# Varying a minibinder against a TenA family protein

Our target is a TenA family transcriptional activator from Thermoprotei.

Here is its sequence: MNSHITDLLRSRVNDIWYRIFNHPFVIELFNGTLPLEKFRFYVIQDYNYLITLTKCQAIIASKFEDPTTMRKILELALADVSTELENYNKLLNTLNLSFDDAIRIRPSPTNIAYMNFLLTTCTLGSPYEGLVAILPCYWTYLEIARYHVEKLRSNPIKIYRDWASIYLTPEYSGIVDSLRVIIDKASDYLMRDFDKLLNIFRQASVYEYLFWDMAYRQEQWVL

And here is the minibinder we start from: GPGGFSKLYYLSSLPEEESIRELMDLLKESMKSLEDKDASGNPMSDSDQRFYNAALKLYDDAAAQ

Here is the predicted structure of the unmutated complex.
């Protein structure tokens, strides 16, 4: 039986993903010891990232000829700028942040680098290269929450428990599975370019780590 | 991550005890989903099995209280 390409990609990034799972931000979030201002910094950076991800998804969808695949990706993009954005605003308010703050924030250098990597890959590459580039921002969150699940009940910080809980839902794992199925259906074809896809998947995984690190350090512009 | 803000806002509006109960229900649903995949010929990965075992322990520990 031939292995699915997303399983192969996953197996080649164990080193990076274990570092993600054990990043101080992630550890402190699940232990309930993360200072709230670091969580707020993380959340307010997400506006610009979410807009970029939506653009990437629209670009990827436009490159598929199959209407069923196109529709699946467009549904993710639409959700990002509709219901998710509305509830993002509500979440900001519960954290004593305004939507105007999120729109006006200057994204940190690391966030810009990650967003530019995604846009460049999705614009210039194949739709499968784009899907591989955006896959870690969904898949690592599922695995982070699963890796630390034993800590959730004893976590004293309600918003941190609630945050982790969303990535444990069948709906969320369904999104990860859906993206993986689209890629895996083309496994035989894509194996010819495995090294390039692995480089993309690994780089996106590094940016997931760097995003946590950016939030933990509350990265500032020098200029 | 993407795709989670609607659920997060919902959970954040619940009282503490109800939010914990929702977490336990989500774990049960996730365990069932993995069981169904396994029964349909998609066996659990090592990562899936580790999560399943940890979720089961959480559920058993809550029942003992």
């Amino acid at each position: 039986m031939n292995s699915h390409i997303t399983d192969l990609l996953r197996s080649r990034v164990n080193d990076i993903w274990y570092r993600i799972f054990n990043h101080p931000f992630v550890i402190e979030l699940f232990n309930g010891t993360l200072p709230l201002e670091k969580f707020r910094f993380y959340v307010i950076q997400d506006y610009n990232y979410l807009i970029t991800l939506t653009k990437c998804q629209a670009i990827i969808a436009s490159k598929f000829e199959d209407p069923t695949t196109m529709r699946k990706i467009l549904e993710l993009a639409l959700a990002d700028v509709s219901t998710e954005l509305e509830n993002y605003n509500k979440l900001l308010n519960t954290l004593n942040l305004s939507f105007d703050d999120a729109i006006r924030i200057r994204p940190s250098p690391t966030n810009i680098a990650y967003m530019n990597f995604l846009l460049t890959t999705c614009t210039l590459g194949s739709p499968y290269e784009g899907l591989v580039a955006i896959l870690p921002c969904y898949w690592t969150y599922l695995e982070i929450a699963r890796y630390h699940v034993e800590k959730l009940r004893s976590n004293p910080i309600k918003i941190y428990r609630d945050w982790a809980s969303i990535y444990l839902t069948p709906e969320y794992s369904g999104i990860v599975d859906s993206l993986r199925v689209i890629i895996d259906k083309a496994s035989d074809y894509l194996m010819r370019d495995f090294d390039k896809l692995l480089n993309i998947f690994r780089q996106a995984s590094v940016y997931e780590y760097l995003f946590w690190d950016m939030a933990y350090r509350q990265e500032q512009w020098v200029l | 991550g993407p795709g989670g803000f609607s659920k997060l806002y919902y959970l954040s509006s619940l009282p503490e005890e109800e939010s914990i109960r929702e977490l336990m229900d989500l774990l049960k649903e996730s365990m069932k989903s993995l069981e169904d995949k396994d029964a349909s010929g998609n066996p659990m990965s090592d990562s899936d099995q580790r999560f399943y075992n940890a979720a089961l322990k959480l559920y058993d520990d809550a029942a003992a209280q």

Every structure and outcome we discuss is a computed prediction, untested by experiment.

## 1. P2->I

We begin in the binder's N-terminal loop with P2->I. The proline rests against target L53, C137 and Y138. Built from the starting design, our first parent, this variant is predicted to bind neither more strongly nor more weakly.

Isoleucine keeps target L53 and trades the other partners for L50, apparently an even exchange of nonpolar contacts. We keep the proline.

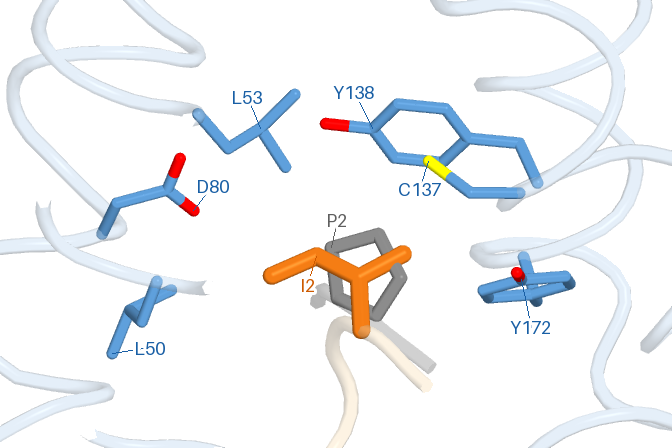
P2->I, with the old side chain gray, the new one orange, and target residues including L50, L53, C137 and Y138 blue. In every panel, a dashed line is a polar contact in that particular model; some don't hold up in repeat predictions, and the text doesn't count them.

## 2. G1->P

Next door is G1->P. The glycine backbone hydrogen-bonds to target Y42, Y141 and Y167. Predicted binding stays put.

Proline gives up those bonds and leans on target C137, Y141 and Y167, so packing may make up the difference. The parent stands.

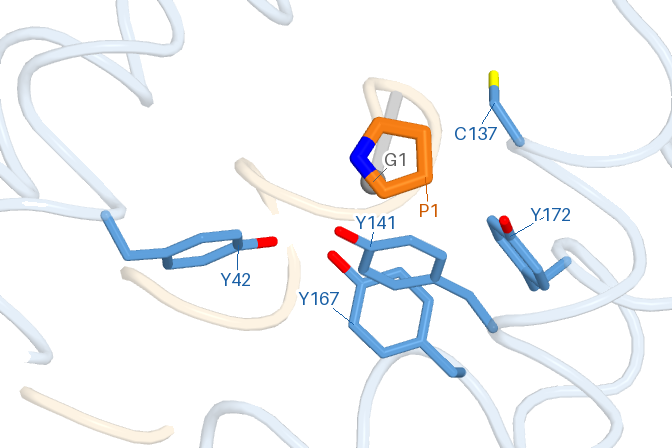
G1->P among target Y42, C137, Y141 and Y167.

## 3. L8->D

In helix 1, we try L8->D. This leucine nestles among target L91, I159, D162, W163 and I166. The variant's computed affinity trails the parent's.

Aspartate finds no lasting partner. A short, charged side chain probably suits this largely greasy patch poorly, especially beside the target's acidic D162. Leucine stays.

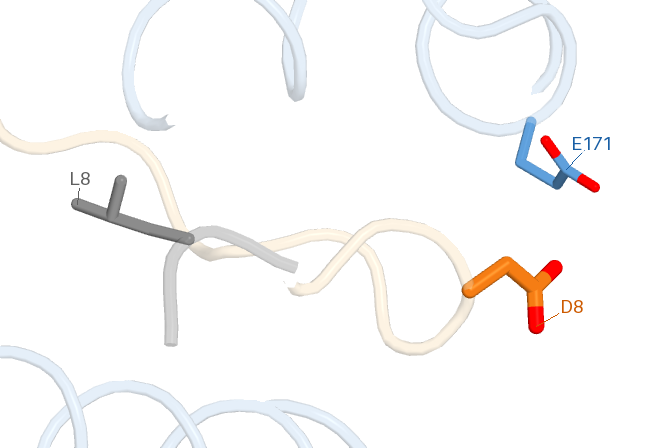
L8->D, with the old binder laid onto the new pose and target E171 drawn.

## 4. I20->E

Over in helix 2, I20->E replaces a residue that only grazes target R153 and R161. With glutamate in place, the modelled binder engages the target about as well as the parent does.

We do get a salt bridge to target R153, but its benefit may be offset by the cost of taking water away from the charges. We leave this substitution behind.

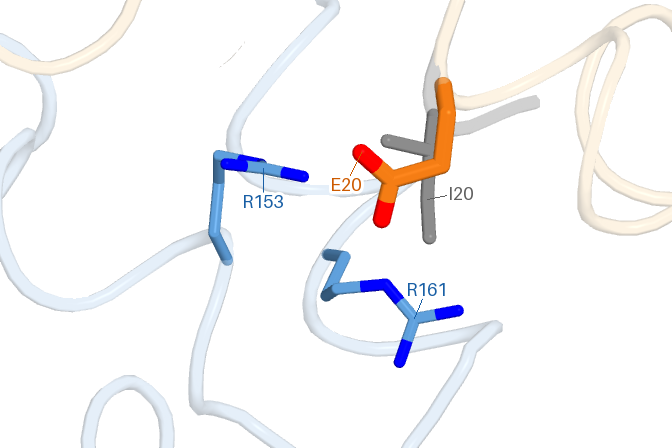
I20->E beside target R153 and R161.

## 5. E29->A

Further along helix 2 comes E29->A, where the glutamate lies against target P170. Set against the parent, the variant has superior predicted binding.

Alanine still touches that proline, and binder S12 gains a backbone hydrogen bond to target D162. Perhaps a methyl group is all the proline ring needs, and the charge is a burden. This becomes our parent.

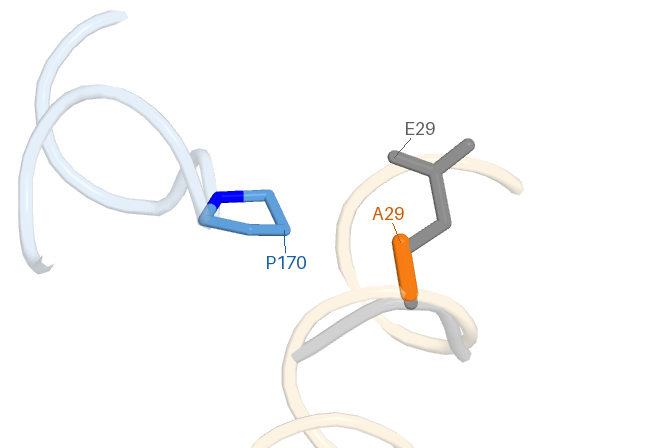
E29->A next to target P170.

## 6. K37->S

Now consider K37->S, also in helix 2. The lysine forms a salt bridge with target D177. The variant is predicted to be by far the weaker binder.

Its pose is too uncertain for us to read contacts from it. Losing the charge or weakening the helix could matter, but we cannot pin the result on the salt bridge. We keep lysine.

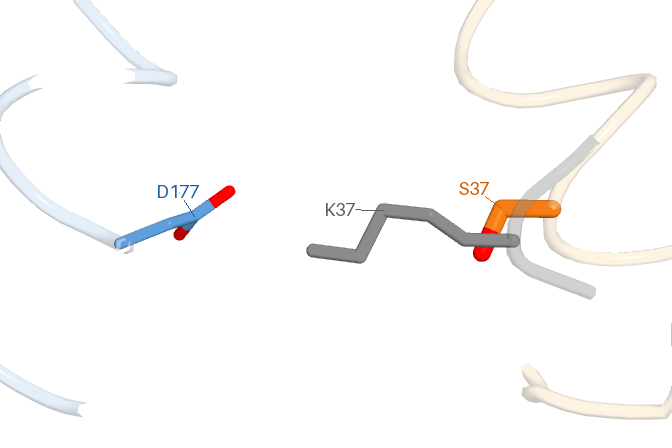
K37->S with target D177.

## 7. S6->Y

Back in helix 1, we make S6->Y. The serine hydrogen-bonds to target E84 and N87. Here, computed binding goes down.

Tyrosine lies against target T83 and N87 and preserves the backbone bond to E84, but the side-chain hydrogen bonds disappear. Its hydroxyl likely sits too far out to replace serine's. Serine remains.

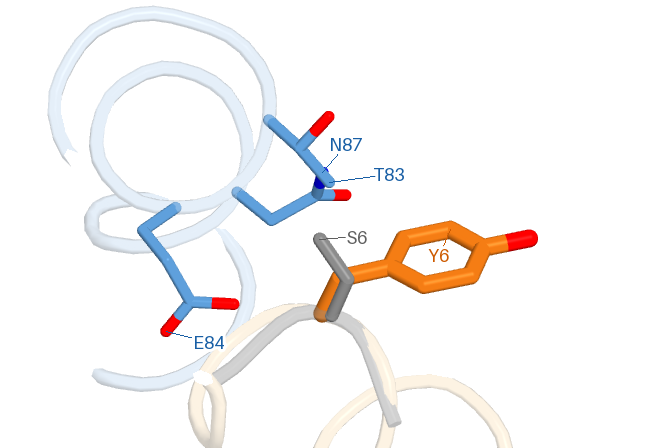
S6->Y near target T83, E84 and N87.

## 8. S30->M

This step, S30->M, changes a helix 2 serine that hydrogen-bonds to the backbone of target L168. The expected affinity falls short of the parent's.

Methionine touches target L168 and P170 without making that bond, and the added packing seems not to repay the loss. The parent is unchanged.

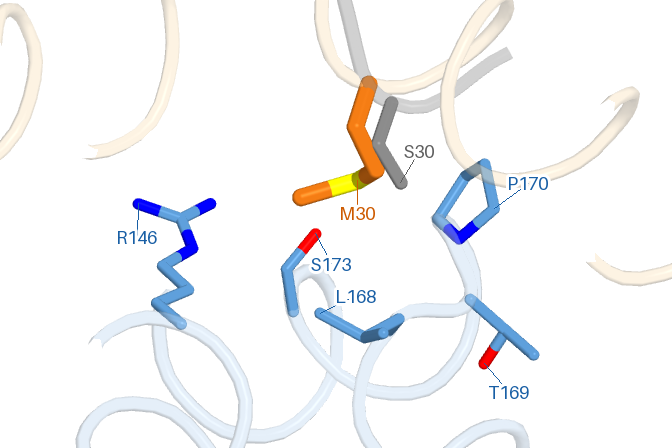
S30->M beside target L168, T169 and P170.

## 9. L27->F

What about L27->F? This helix 2 leucine just brushes target V149 and L168. With phenylalanine there, the binder is predicted to engage the target far less well.

The ring does settle against target V149, and binder I20 meets target R161, so the contacts don't explain the drop. The bulk might disturb the binder's own helix packing. We retain leucine.

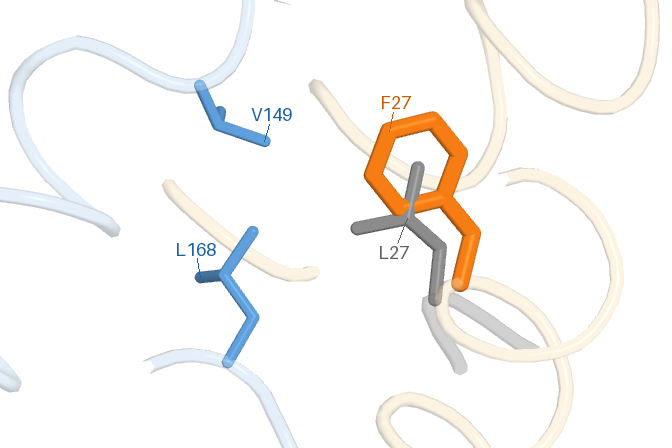
L27->F with target V149 and L168.

## 10. L23->K

One turn back, L23->K replaces a leucine resting on target L152. Compared with the parent, its modelled binding is greatly inferior.

Yet lysine keeps target L152, reaches R161 and S165, and forms a salt bridge with D162. Meanwhile, binder L26 loses target S165. Partly burying a charge probably costs more than the new contacts return, and we stay with leucine.

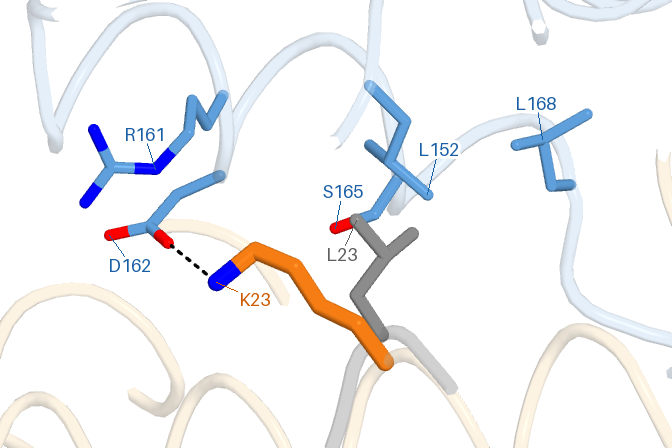
L23->K among target L152, R161, D162 and S165.

## 11. G3->I

We return to the N-terminal loop for G3->I. In the parent, this glycine's backbone hydrogen-bonds to target Y167. The variant comes out as the weaker binder in the prediction.

Isoleucine contacts target E84 and Y138, but the hydrogen bond goes, as does the bridge from binder K37 to target D177. A branched side chain may prevent a loop shape that glycine allows. Glycine stays.

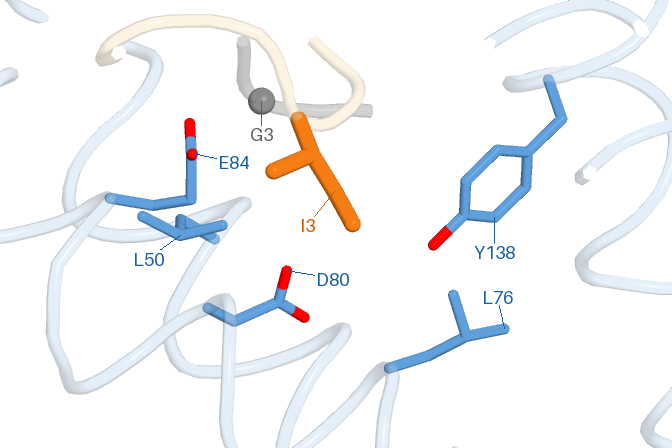
G3->I near target L50, D80, E84 and Y138.

## 12. L26->I

With L26->I, we move a branch point in helix 2. The leucine sits against target S165 and T169. Predicted binding goes up.

Isoleucine holds both partners and adds target L168, while binder F5 picks up contact with target E84. The new shape plausibly fits this surface more closely. We carry it forward alongside E29->A.

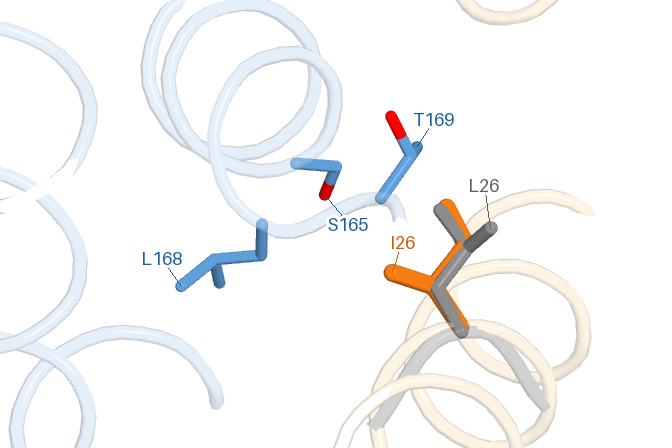
L26->I beside target S165, L168 and T169.

## 13. L27->K

With L27->K, we revisit the helix 2 leucine that skims target V149 and L168. The computed affinity lags far behind the parent's.

Lysine only grazes target V149, and binder A54 gains contact with target E150, which hardly explains the loss. Since both a ring and a charge fare badly, I suspect leucine supports the binder's fold. We keep it.

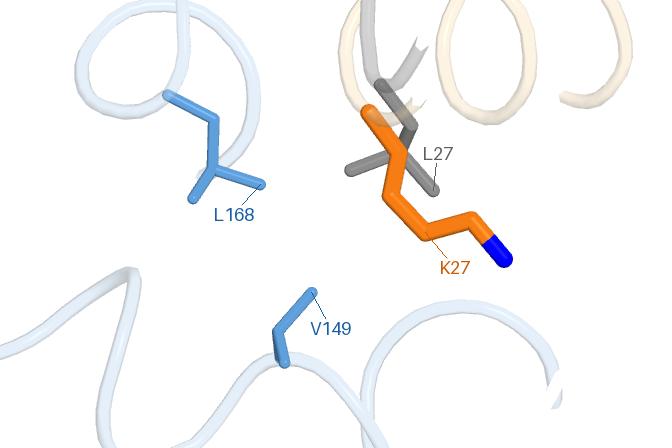
L27->K with target V149 and L168.

## 14. D48->E

In helix 3, D48->E lengthens an acid that forms a salt bridge with target R146. With glutamate in place, we expect the target to be engaged about as well as by the parent.

Glutamate hardly meets that arginine, and binder K37 loses its bridge to target D177. Neither pairing seems to contribute much. The parent stands.

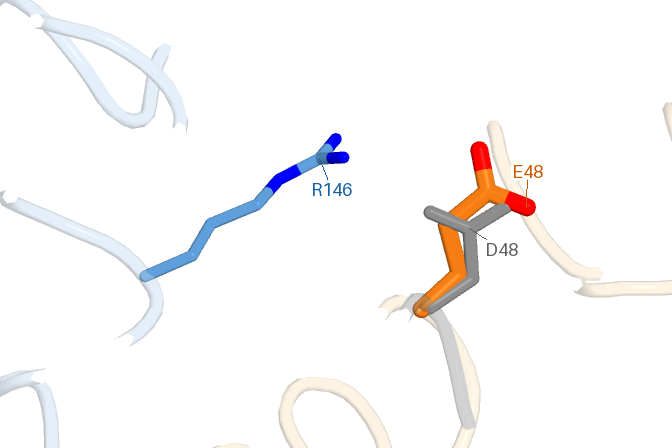
D48->E next to target R146.

## 15. A62->L

Near the end of helix 3, A62->L enlarges a residue in glancing contact with target R153. Against the parent, its predicted binding is superior.

Leucine itself has no persistent target contact. Elsewhere, binder Y9, A54 and L58 gain contacts with target T94, E150 and L152, respectively, while binder K37 loses its salt bridge. The benefit is probably indirect, perhaps through a steadier helix 3. This is our new parent.

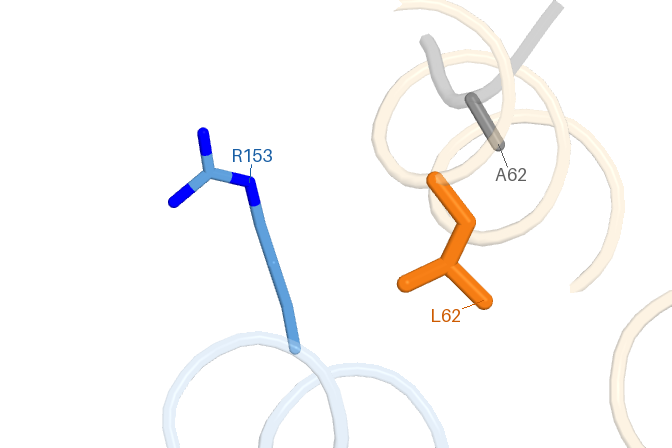
A62->L with target R153.

## 16. F5->W

In helix 1, F5->W expands a ring lodged among target D46, L50, Y88 and L91. Modelled binding is practically indistinguishable from the parent's.

Tryptophan exchanges target L50 for V43, adds a hydrogen bond to D46, and keeps the backbone bond to E84. The pocket appears to accept either ring, and phenylalanine stays.

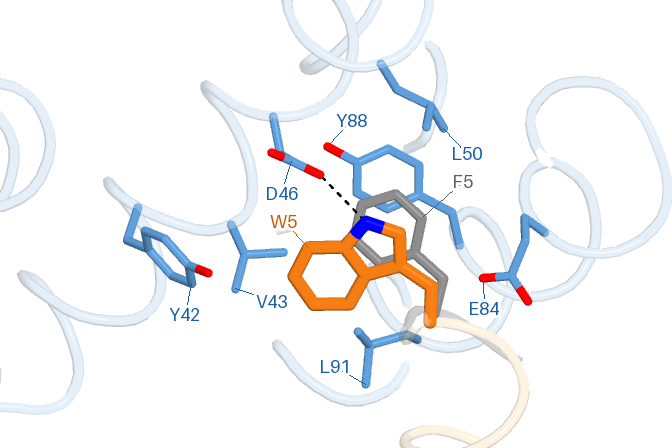
F5->W among target V43, D46, L50, Y88 and L91.

## What this target wants from a binder

Our best design carries E29->A + L26->I + A62->L. It has a confidently modelled interface and is predicted to bind far better than the start.

Its sequence is: GPGGFSKLYYLSSLPEEESIRELMDILKASMKSLEDKDASGNPMSDSDQRFYNAALKLYDDLAAQ

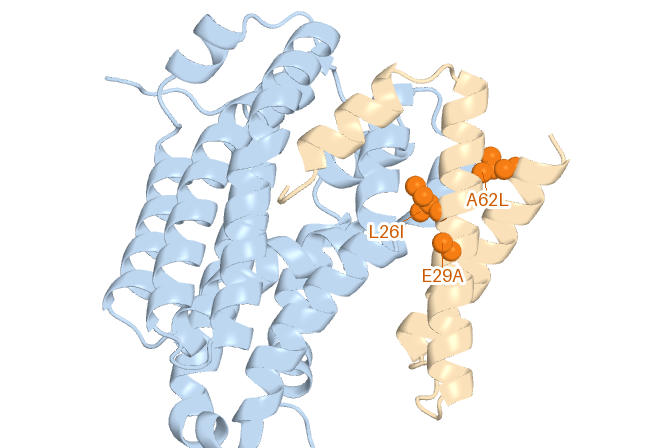
The whole final complex, with the target pale blue, the binder pale orange, and side chains that differ from the start as orange spheres.

So what should you take home? At the binder's N-terminus, the predictions favor glycine at position 3, an aromatic ring at 5, a small hydrogen-bonding serine at 6, and leucine at 8 for the hydrophobic patch around target W163. Binder positions 1 and 2 tolerate the substitutions tried.

Along helix 2, they favor leucines at 23 and 27, isoleucine at 26, alanine at 29 facing target P170, and serine at 30 bonding to the target backbone. They also prefer binder K37 and L62, although neither has a steady target contact in the final complex.

The predictions argue against charge at binder positions 8, 23 and 27, extra bulk at 3, 6, 27 and 30, and serine at 37. They give little reward for a salt bridge on its own, and favor nonpolar side chains that fit, with the small hydrogen-bonding residues left in place.